# Reshaping a minibinder against a halobacterial Hsp20 protein

A valine sits on a beta strand of this Hsp20/alpha crystallin family protein from Halobacteria, amid a patch of hydrophobic side chains bordered by aspartates. That patch was the target site for an 86-residue minibinder.

Target sequence: MRVPKQLRDGHTDDAVVRQTEAEDGSVITVDFGSDAADMAVDVVDDRVLVVMDDRQFEFELPAGASEVTANNGILTISE

Starting binder: GPSSLSPEEIVAFLRRQARILEREFKEKKLARLLRFLARFFERTGDVRALARFFRRAWRIFKRRKISREVRRFIDETLRIIEEAAA

The two are predicted to dock like this:
Amino acid sequence: MRVPKQLRDGHTDDAVVRQTEAEDGSVITVDFGSDAADMAVDVVDDRVLVVMDDRQFEFELPAGASEVTANNGILTISE
Amino acid sequence: GPSSLSPEEIVAFLRRQARILEREFKEKKLARLLRFLARFFERTGDVRALARFFRRAWRIFKRRKISREVRRFIDETLRIIEEAAA
């Protein structure tokens, strides 16, 4: 699973992006910080929609991803 | 069959509501949200996904200090979209 371009150099200039490899798949996390405590996230037609107070964007769901969640300012994409 | 909003009418409605938010209510962030939702719907045609995501996104902004009039305006906009999705 590859980190989407928009998460590397678009809407995440002030966010921490990490990818962790595990036996049952990889996980991408994007930490937008405590000021992004809530965000709205949904997946429609293999695209991820993200809305926060100060920004909104969408990107293509990475190949192999099975779950996208958001909690406490952290966006998580999992295989 | 019964009359319903066409996809073009839904897009136009969301864009009109965005203009009112920006011009009359001075709510640029909410106007930008509605324009984002209009672009999403224009691409997908999926009114149920539009309604679902609009409701989820609106929860974020409700936590802010927003006038009662703006809240009513957005609540009514969402109700119309949810009814179109029913």
């Amino acid at each position: 699973m590859r980190v989407p371009k928009q998460l590397r150099d678009g809407h995440t200039d002030d966010a921490v992006v990490r990818q962790t490899e595990a036996e049952d798949g990889s996980v991408i996390t994007v930490d937008f910080g405590s000021d992004a405590a809530d965000m709205a996230v949904d997946v429609v037609d293999d695209r991820v929609l993200v809305v926060m107070d100060d920004r909104q964007f969408e990107f293509e769901l990475p190949a192999g991803a099975s779950e996208v969640t958001a909690n406490n300012g952290i966006l998580t994409i999992s295989e | 069959g019964p009359s319903s909003l066409s996809p073009e009418e839904i897009v136009a409605f969301l864009r009109r509501q965005a203009r009112i938010l920006e011009r009359e209510f001075k709510e640029k962030k909410l106007a930008r949200l509605l324009r984002f939702l209009a672009r999403f719907f224009e691409r997908t045609g999926d009114v149920r996904a539009l309604a679902r995501f609009f409701r989820r996104a609106w929860r974020i902004f409700k936590r802010r200090k927003i006038s009662r009039e703006v809240r009513r305006f957005i609540d009514e906009t969402l109700r119309i979209i949810e009814e179109a999705a029913a």

All structures and changes in binding described here were predicted by computer, not measured.

The valine is the target's V51. At the start, binder helices 2 and 3 covered it and the nearby V44 and L49, while basic side chains reached the target's D38, D42, D53 and E58. Each variant was made from the parent sequence, meaning the best design up to that point, and compared with it.

## K29R

Replacing the binder's K29 with arginine left predicted affinity about the same. Either side chain formed a salt bridge from helix 2 to the target's D53, so the two positive charges appeared interchangeable in this setting. Lysine stayed.

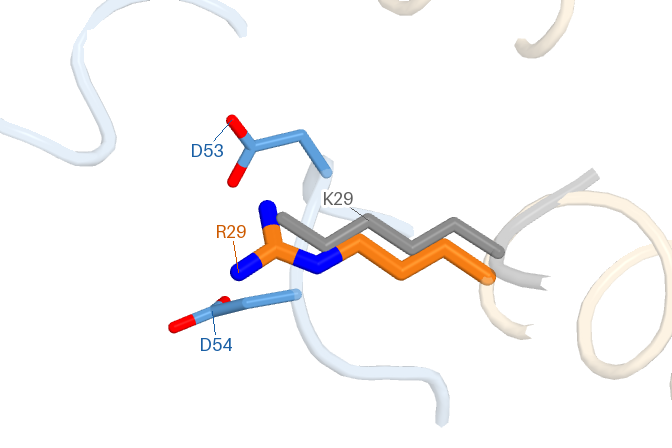
K29R beside target D53 and D54, with the old side chain gray, the new one orange and target residues blue. Dashes in these pictures mark polar contacts in a single prediction; the text counts only contacts that most of the models share.

## R32K

R32K, a turn further along helix 2, made no real difference to predicted affinity and was not kept. Lysine still lay against the target's Q56 but lacked arginine's hydrogen bond to the target backbone at D54. Binder K29 also lost its salt bridge, suggesting that neither polar link was essential.

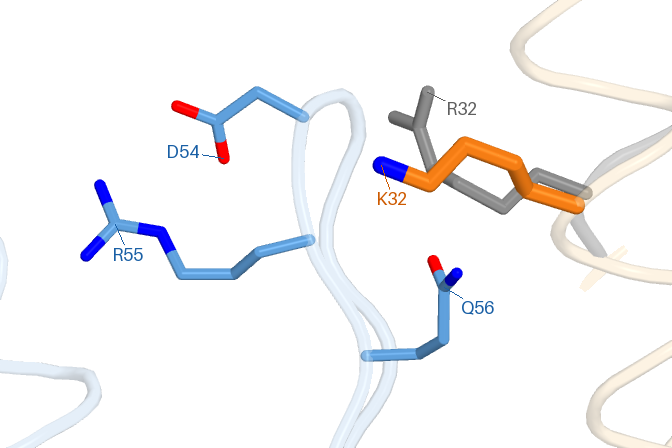
R32K with target D54, R55 and Q56.

## F40W

With F40W in helix 2, predicted affinity held steady. Tryptophan covered the target's V44 and L49 just as phenylalanine had, while binder F36 lost touch with target V51. The larger ring found no new partners, and the parent sequence stood.

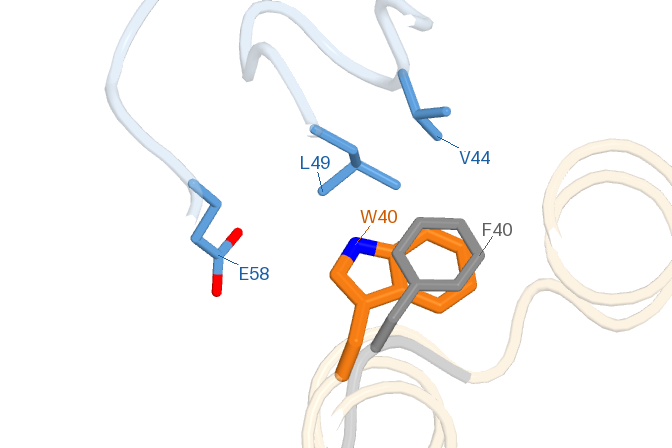
F40W near target V44, L49 and E58.

## I60E

Predicted affinity was far lower with I60E, which was discarded. This helix 3 isoleucine had rested against the target's D38, M39, A40 and V51; with glutamate, the binder could not be placed reliably. A likely reason is that the replacement traded hydrophobic contact for a negative charge near the target's D38 and D53.

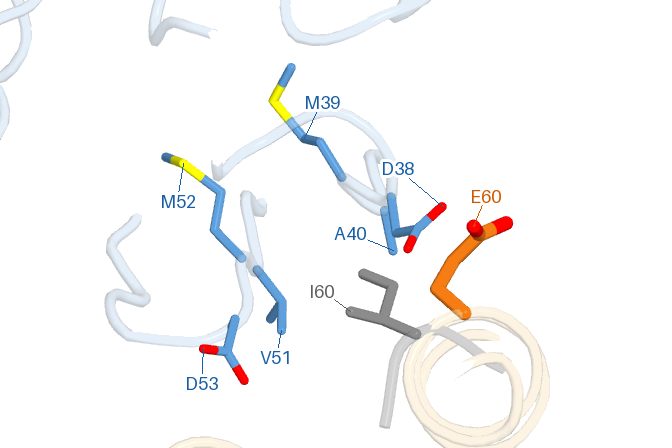
I60E among target D38, M39, A40, V51, M52 and D53.

## I60V

I60V raised predicted affinity. Valine, one carbon smaller, kept the contacts with target D38, M39 and A40 and exchanged V51 for M52 and D53. Elsewhere, binder R43 came against target R47, and binder K29 lost its salt bridge. A compact, uncharged side chain seems to fit best between these two acidic loops. The variant became the parent sequence.

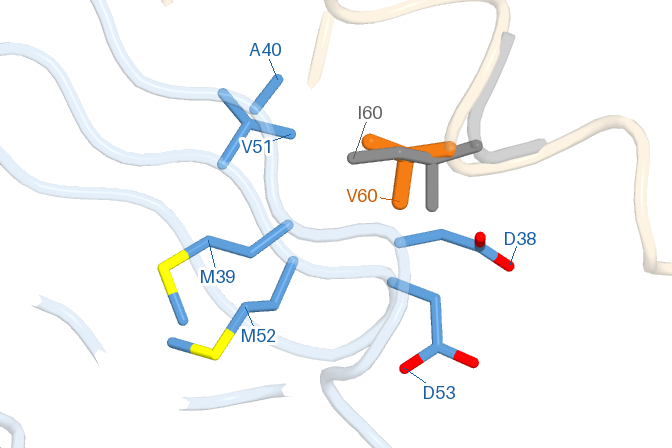
I60V among target D38, M39, A40, V51, M52 and D53.

## K29R/L33V/F53I/R56K

The variant K29R/L33V/F53I/R56K had higher predicted affinity, and all four replacements were carried forward. In helix 2, K29 had only grazed the target, whereas R29 lay against its D53 and formed a salt bridge. Binder V33 kept leucine's contact with target V51 and added Q56.

In helix 3, I53 retained the target's A40, D42 and V51 but gave up phenylalanine's contacts with V41 and L49. Binder K56 preserved both of arginine's links, a hydrogen bond to the target's V41 backbone and a salt bridge to D42. Nearby, binder F61 gained target V51 and M52, while binder V60 lost M39 and A40. Smaller side chains may have let the helices settle better on the strands, but no single replacement can take the credit.

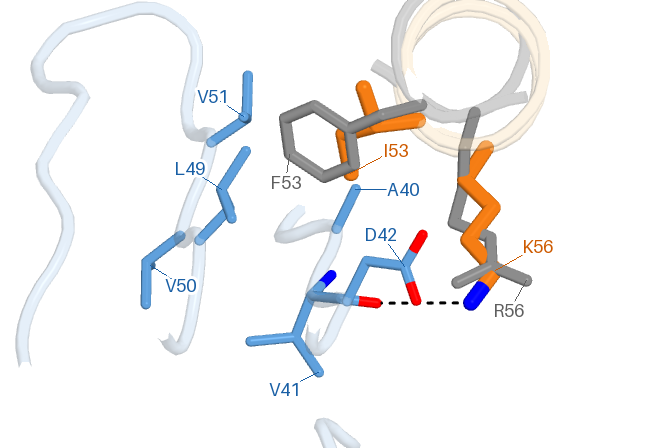
F53I and R56K with target A40, V41, D42, L49 and V51.

## R32Q/R43K/R63Y/R64A

Together, R32Q/R43K/R63Y/R64A lowered predicted affinity sharply and were dropped. No dependable bound arrangement emerged. In the parent sequence, R32 had hydrogen-bonded to the target's D54 backbone, while binder R43, R63 and R64 paired with target E58, D38 and D53, respectively. Removing three positive charges facing an acidic surface, two of them in the loop after helix 3, plausibly explains the loss, though their shares cannot be separated.

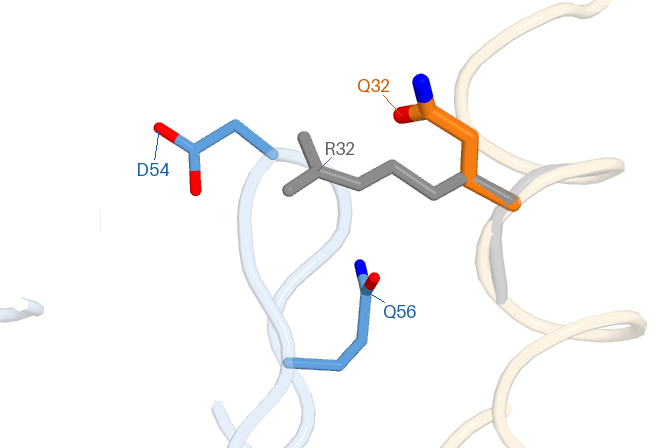
R32Q near target D54 and Q56, with the variant laid onto the parent sequence's pose.

## R32E

Reversing a charge with R32E gave higher predicted affinity, and the replacement joined the parent sequence. Glutamate lost the hydrogen bond to the target's D54 backbone and merely brushed Q56. The larger change was at binder R29, which traded its salt bridge for hydrogen bonds to the target backbone at M52, D53 and R55. Binder I53 meanwhile lost contact with target A40 and V51.

The benefit was probably indirect. A negative neighbor may have helped position R29, whose guanidinium group can donate several hydrogen bonds at once.

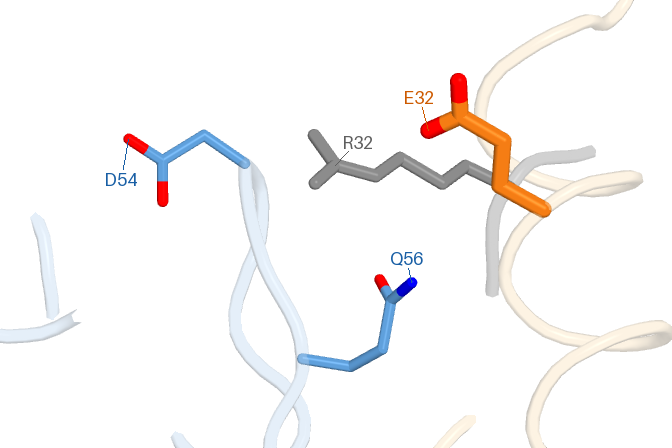
R32E beside target D54 and Q56.

## F61L

F61L left predicted affinity essentially unchanged. Both side chains leaned from helix 3 onto the target's D53, a contact that apparently did not require an aromatic ring. Phenylalanine remained.

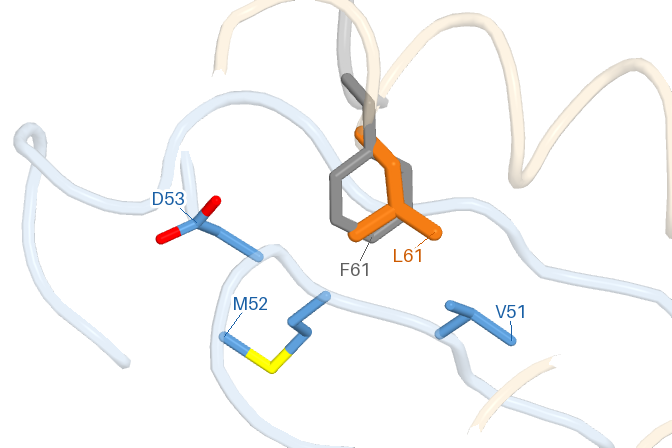
F61L with target V51, M52 and D53.

## R63K

Predicted affinity with R63K matched that of the parent sequence, which kept its arginine. Lysine reproduced the salt bridge from this binder loop to the target's D38, so either basic side chain seemed to serve.

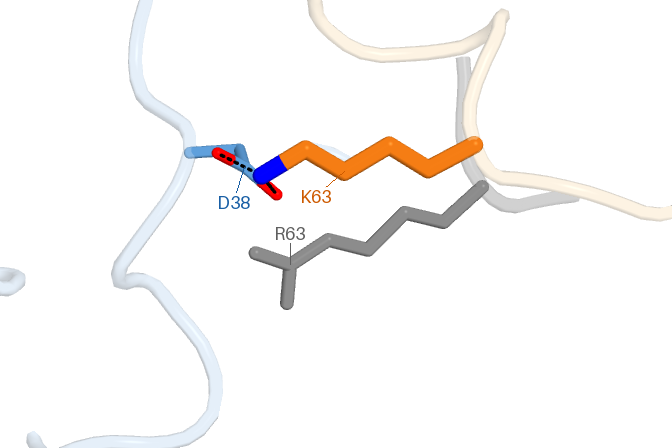
R63K next to target D38.

## F36L/R43L/R52Y/F61K

The combination F36L/R43L/R52Y/F61K had much lower predicted affinity and was set aside. Binder F36 had spanned the target's L49, V51, Q56 and F57, and binder F61 had touched its D53. Binder R43 and R52 had formed salt bridges to target E58 and D42.

The variant's position on the target was too uncertain to assign new contacts. Shrinking a broad hydrophobic contact while removing two salt bridges could account for the drop, but no one replacement can be blamed.

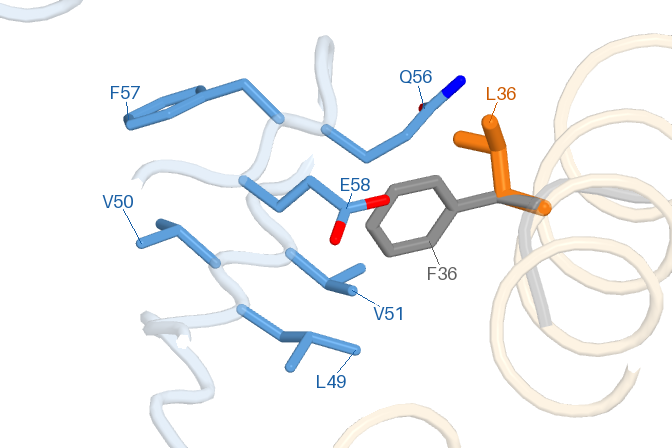
F36L near target L49, V51, Q56 and F57, with the variant superimposed on the parent sequence's pose.

## K56V

K56V in helix 3 sent predicted affinity far lower, so lysine stayed. Its amine had linked to both the target's V41 backbone and the D42 carboxylate, whereas valine only touched target A40. Binder R64 also lost a hydrogen bond to the target's D53 backbone. Arginine and lysine had each made the two links at position 56, which suggests that it needs reach and a positively charged hydrogen-bond donor.

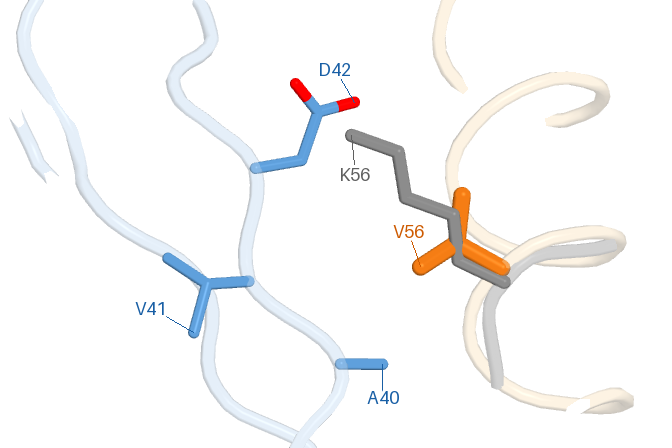
K56V with target A40, V41 and D42.

## K26G

The loop replacement K26G had no appreciable effect on predicted affinity and was not adopted. Neither lysine nor glycine made lasting contact with the target, leaving little to gain or lose at the interface.

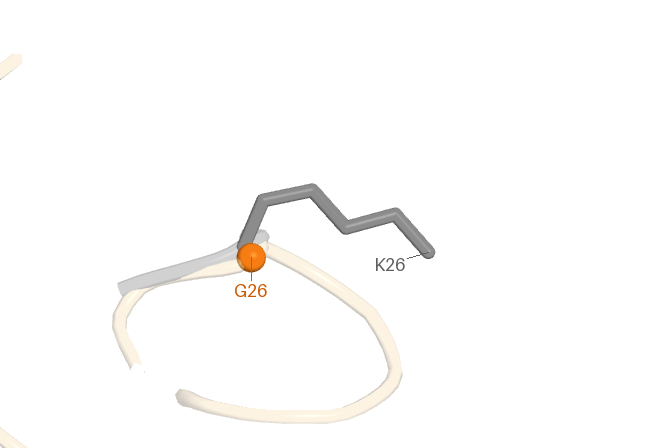
K26G, with no target residue close enough to draw.

## R16E

After R16E in helix 1, predicted affinity was about level. Neither side chain engaged the target consistently, which probably explains why a charge reversal was tolerated. The parent sequence was retained.

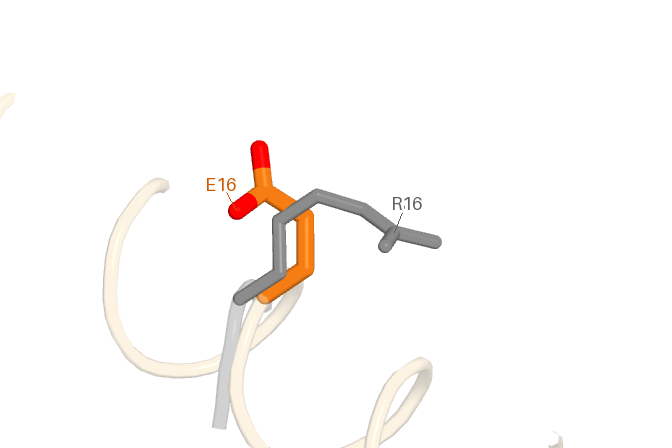
R16E, with no target residue near enough to appear.

## R29M/F36I/F40Y/K56Y

Predicted affinity fell steeply for R29M/F36I/F40Y/K56Y, which yielded no trustworthy complex and went no further. Methionine cannot donate the side-chain hydrogen bonds that binder R29 made to target M52, D53, R55 and Q56, and tyrosine cannot reproduce binder K56's salt bridge to target D42. Both binder phenylalanines over the hydrophobic patch changed too. K56V makes the loss of lysine a reasonable suspect, but any of the four may have contributed.

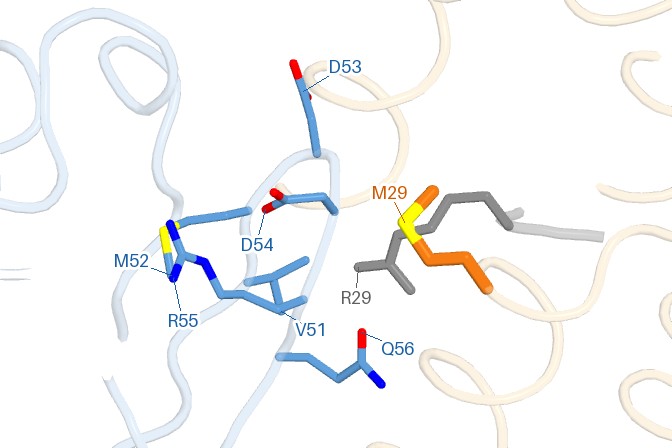
R29M along the target stretch from V51 to Q56.

## A57M

A57M in helix 3 produced far lower predicted affinity and was rejected. Methionine touched the target's V51, as alanine had. However, binder V60 lost target M52 and binder R64 lost its hydrogen bond to the D53 backbone, although binder R63 gained packing against target D38. These modest shifts explain the drop only in part; the longer side chain may have propped the helix away from the strand.

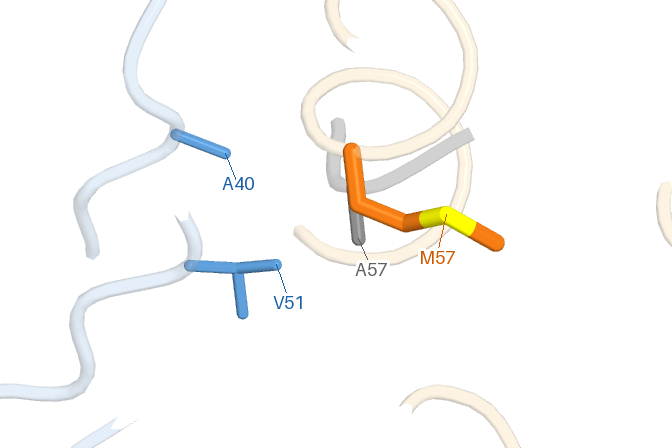
A57M beside target A40 and V51.

## P2A/A31S/T44S/A86Q

P2A/A31S/T44S/A86Q left predicted affinity much as it was, and none of the four was kept. Binder positions 2 and 86, near the chain ends, and 31, in helix 2, had no stable target partners before or after. At binder position 44, threonine and serine both just skimmed the target's D45. Binder F61 gained contact with target V51, to no evident benefit.

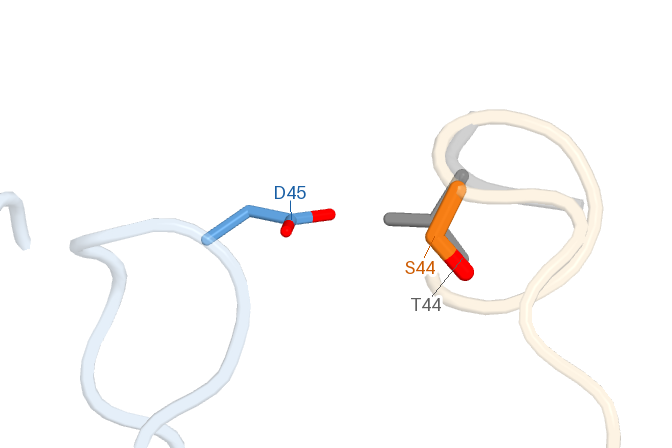
T44S near target D45.

## K29R/R32E/L33V/F53I/R56K/I60V

The best design carried these six replacements. Its predicted affinity was far higher than the starting binder's, and its interface was modelled with confidence.

Final binder: GPSSLSPEEIVAFLRRQARILEREFKEKRLAEVLRFLARFFERTGDVRALARIFRKAWRVFKRRKISREVRRFIDETLRIIEEAAA

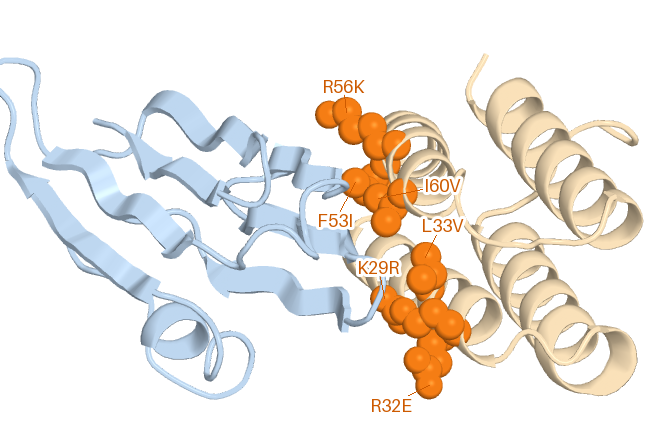
The whole final complex, with the target pale blue, the binder pale orange and side chains that differ from the start as orange spheres.

## What this target wants from a binder

The predictions favor hydrophobic cover over the target's V44, L49 and V51, supplied here by binder V33, F36, F40, A49 and A57. Extra bulk did not help: alanine was much preferred to methionine at binder position 57, valine beat isoleucine at 60, and tryptophan added nothing at 40.

Around that patch, they favor long basic side chains that reach the target's carboxylates and backbone. Binder K56, linking target V41 and D42, had the clearest individual support. Binder R29 hydrogen-bonded around the target's D53 turn, apparently helped by glutamate at binder position 32. Binder R43, R52, R63 and R64 paired with target E58, D42, D38 and D53, and lysine did equally well at 63.

On the binder, the predictions argue against an acid at position 60, a long side chain at 57, a short nonpolar one at 56, and removing several salt bridges at once. Replacements away from the interface made little predicted difference.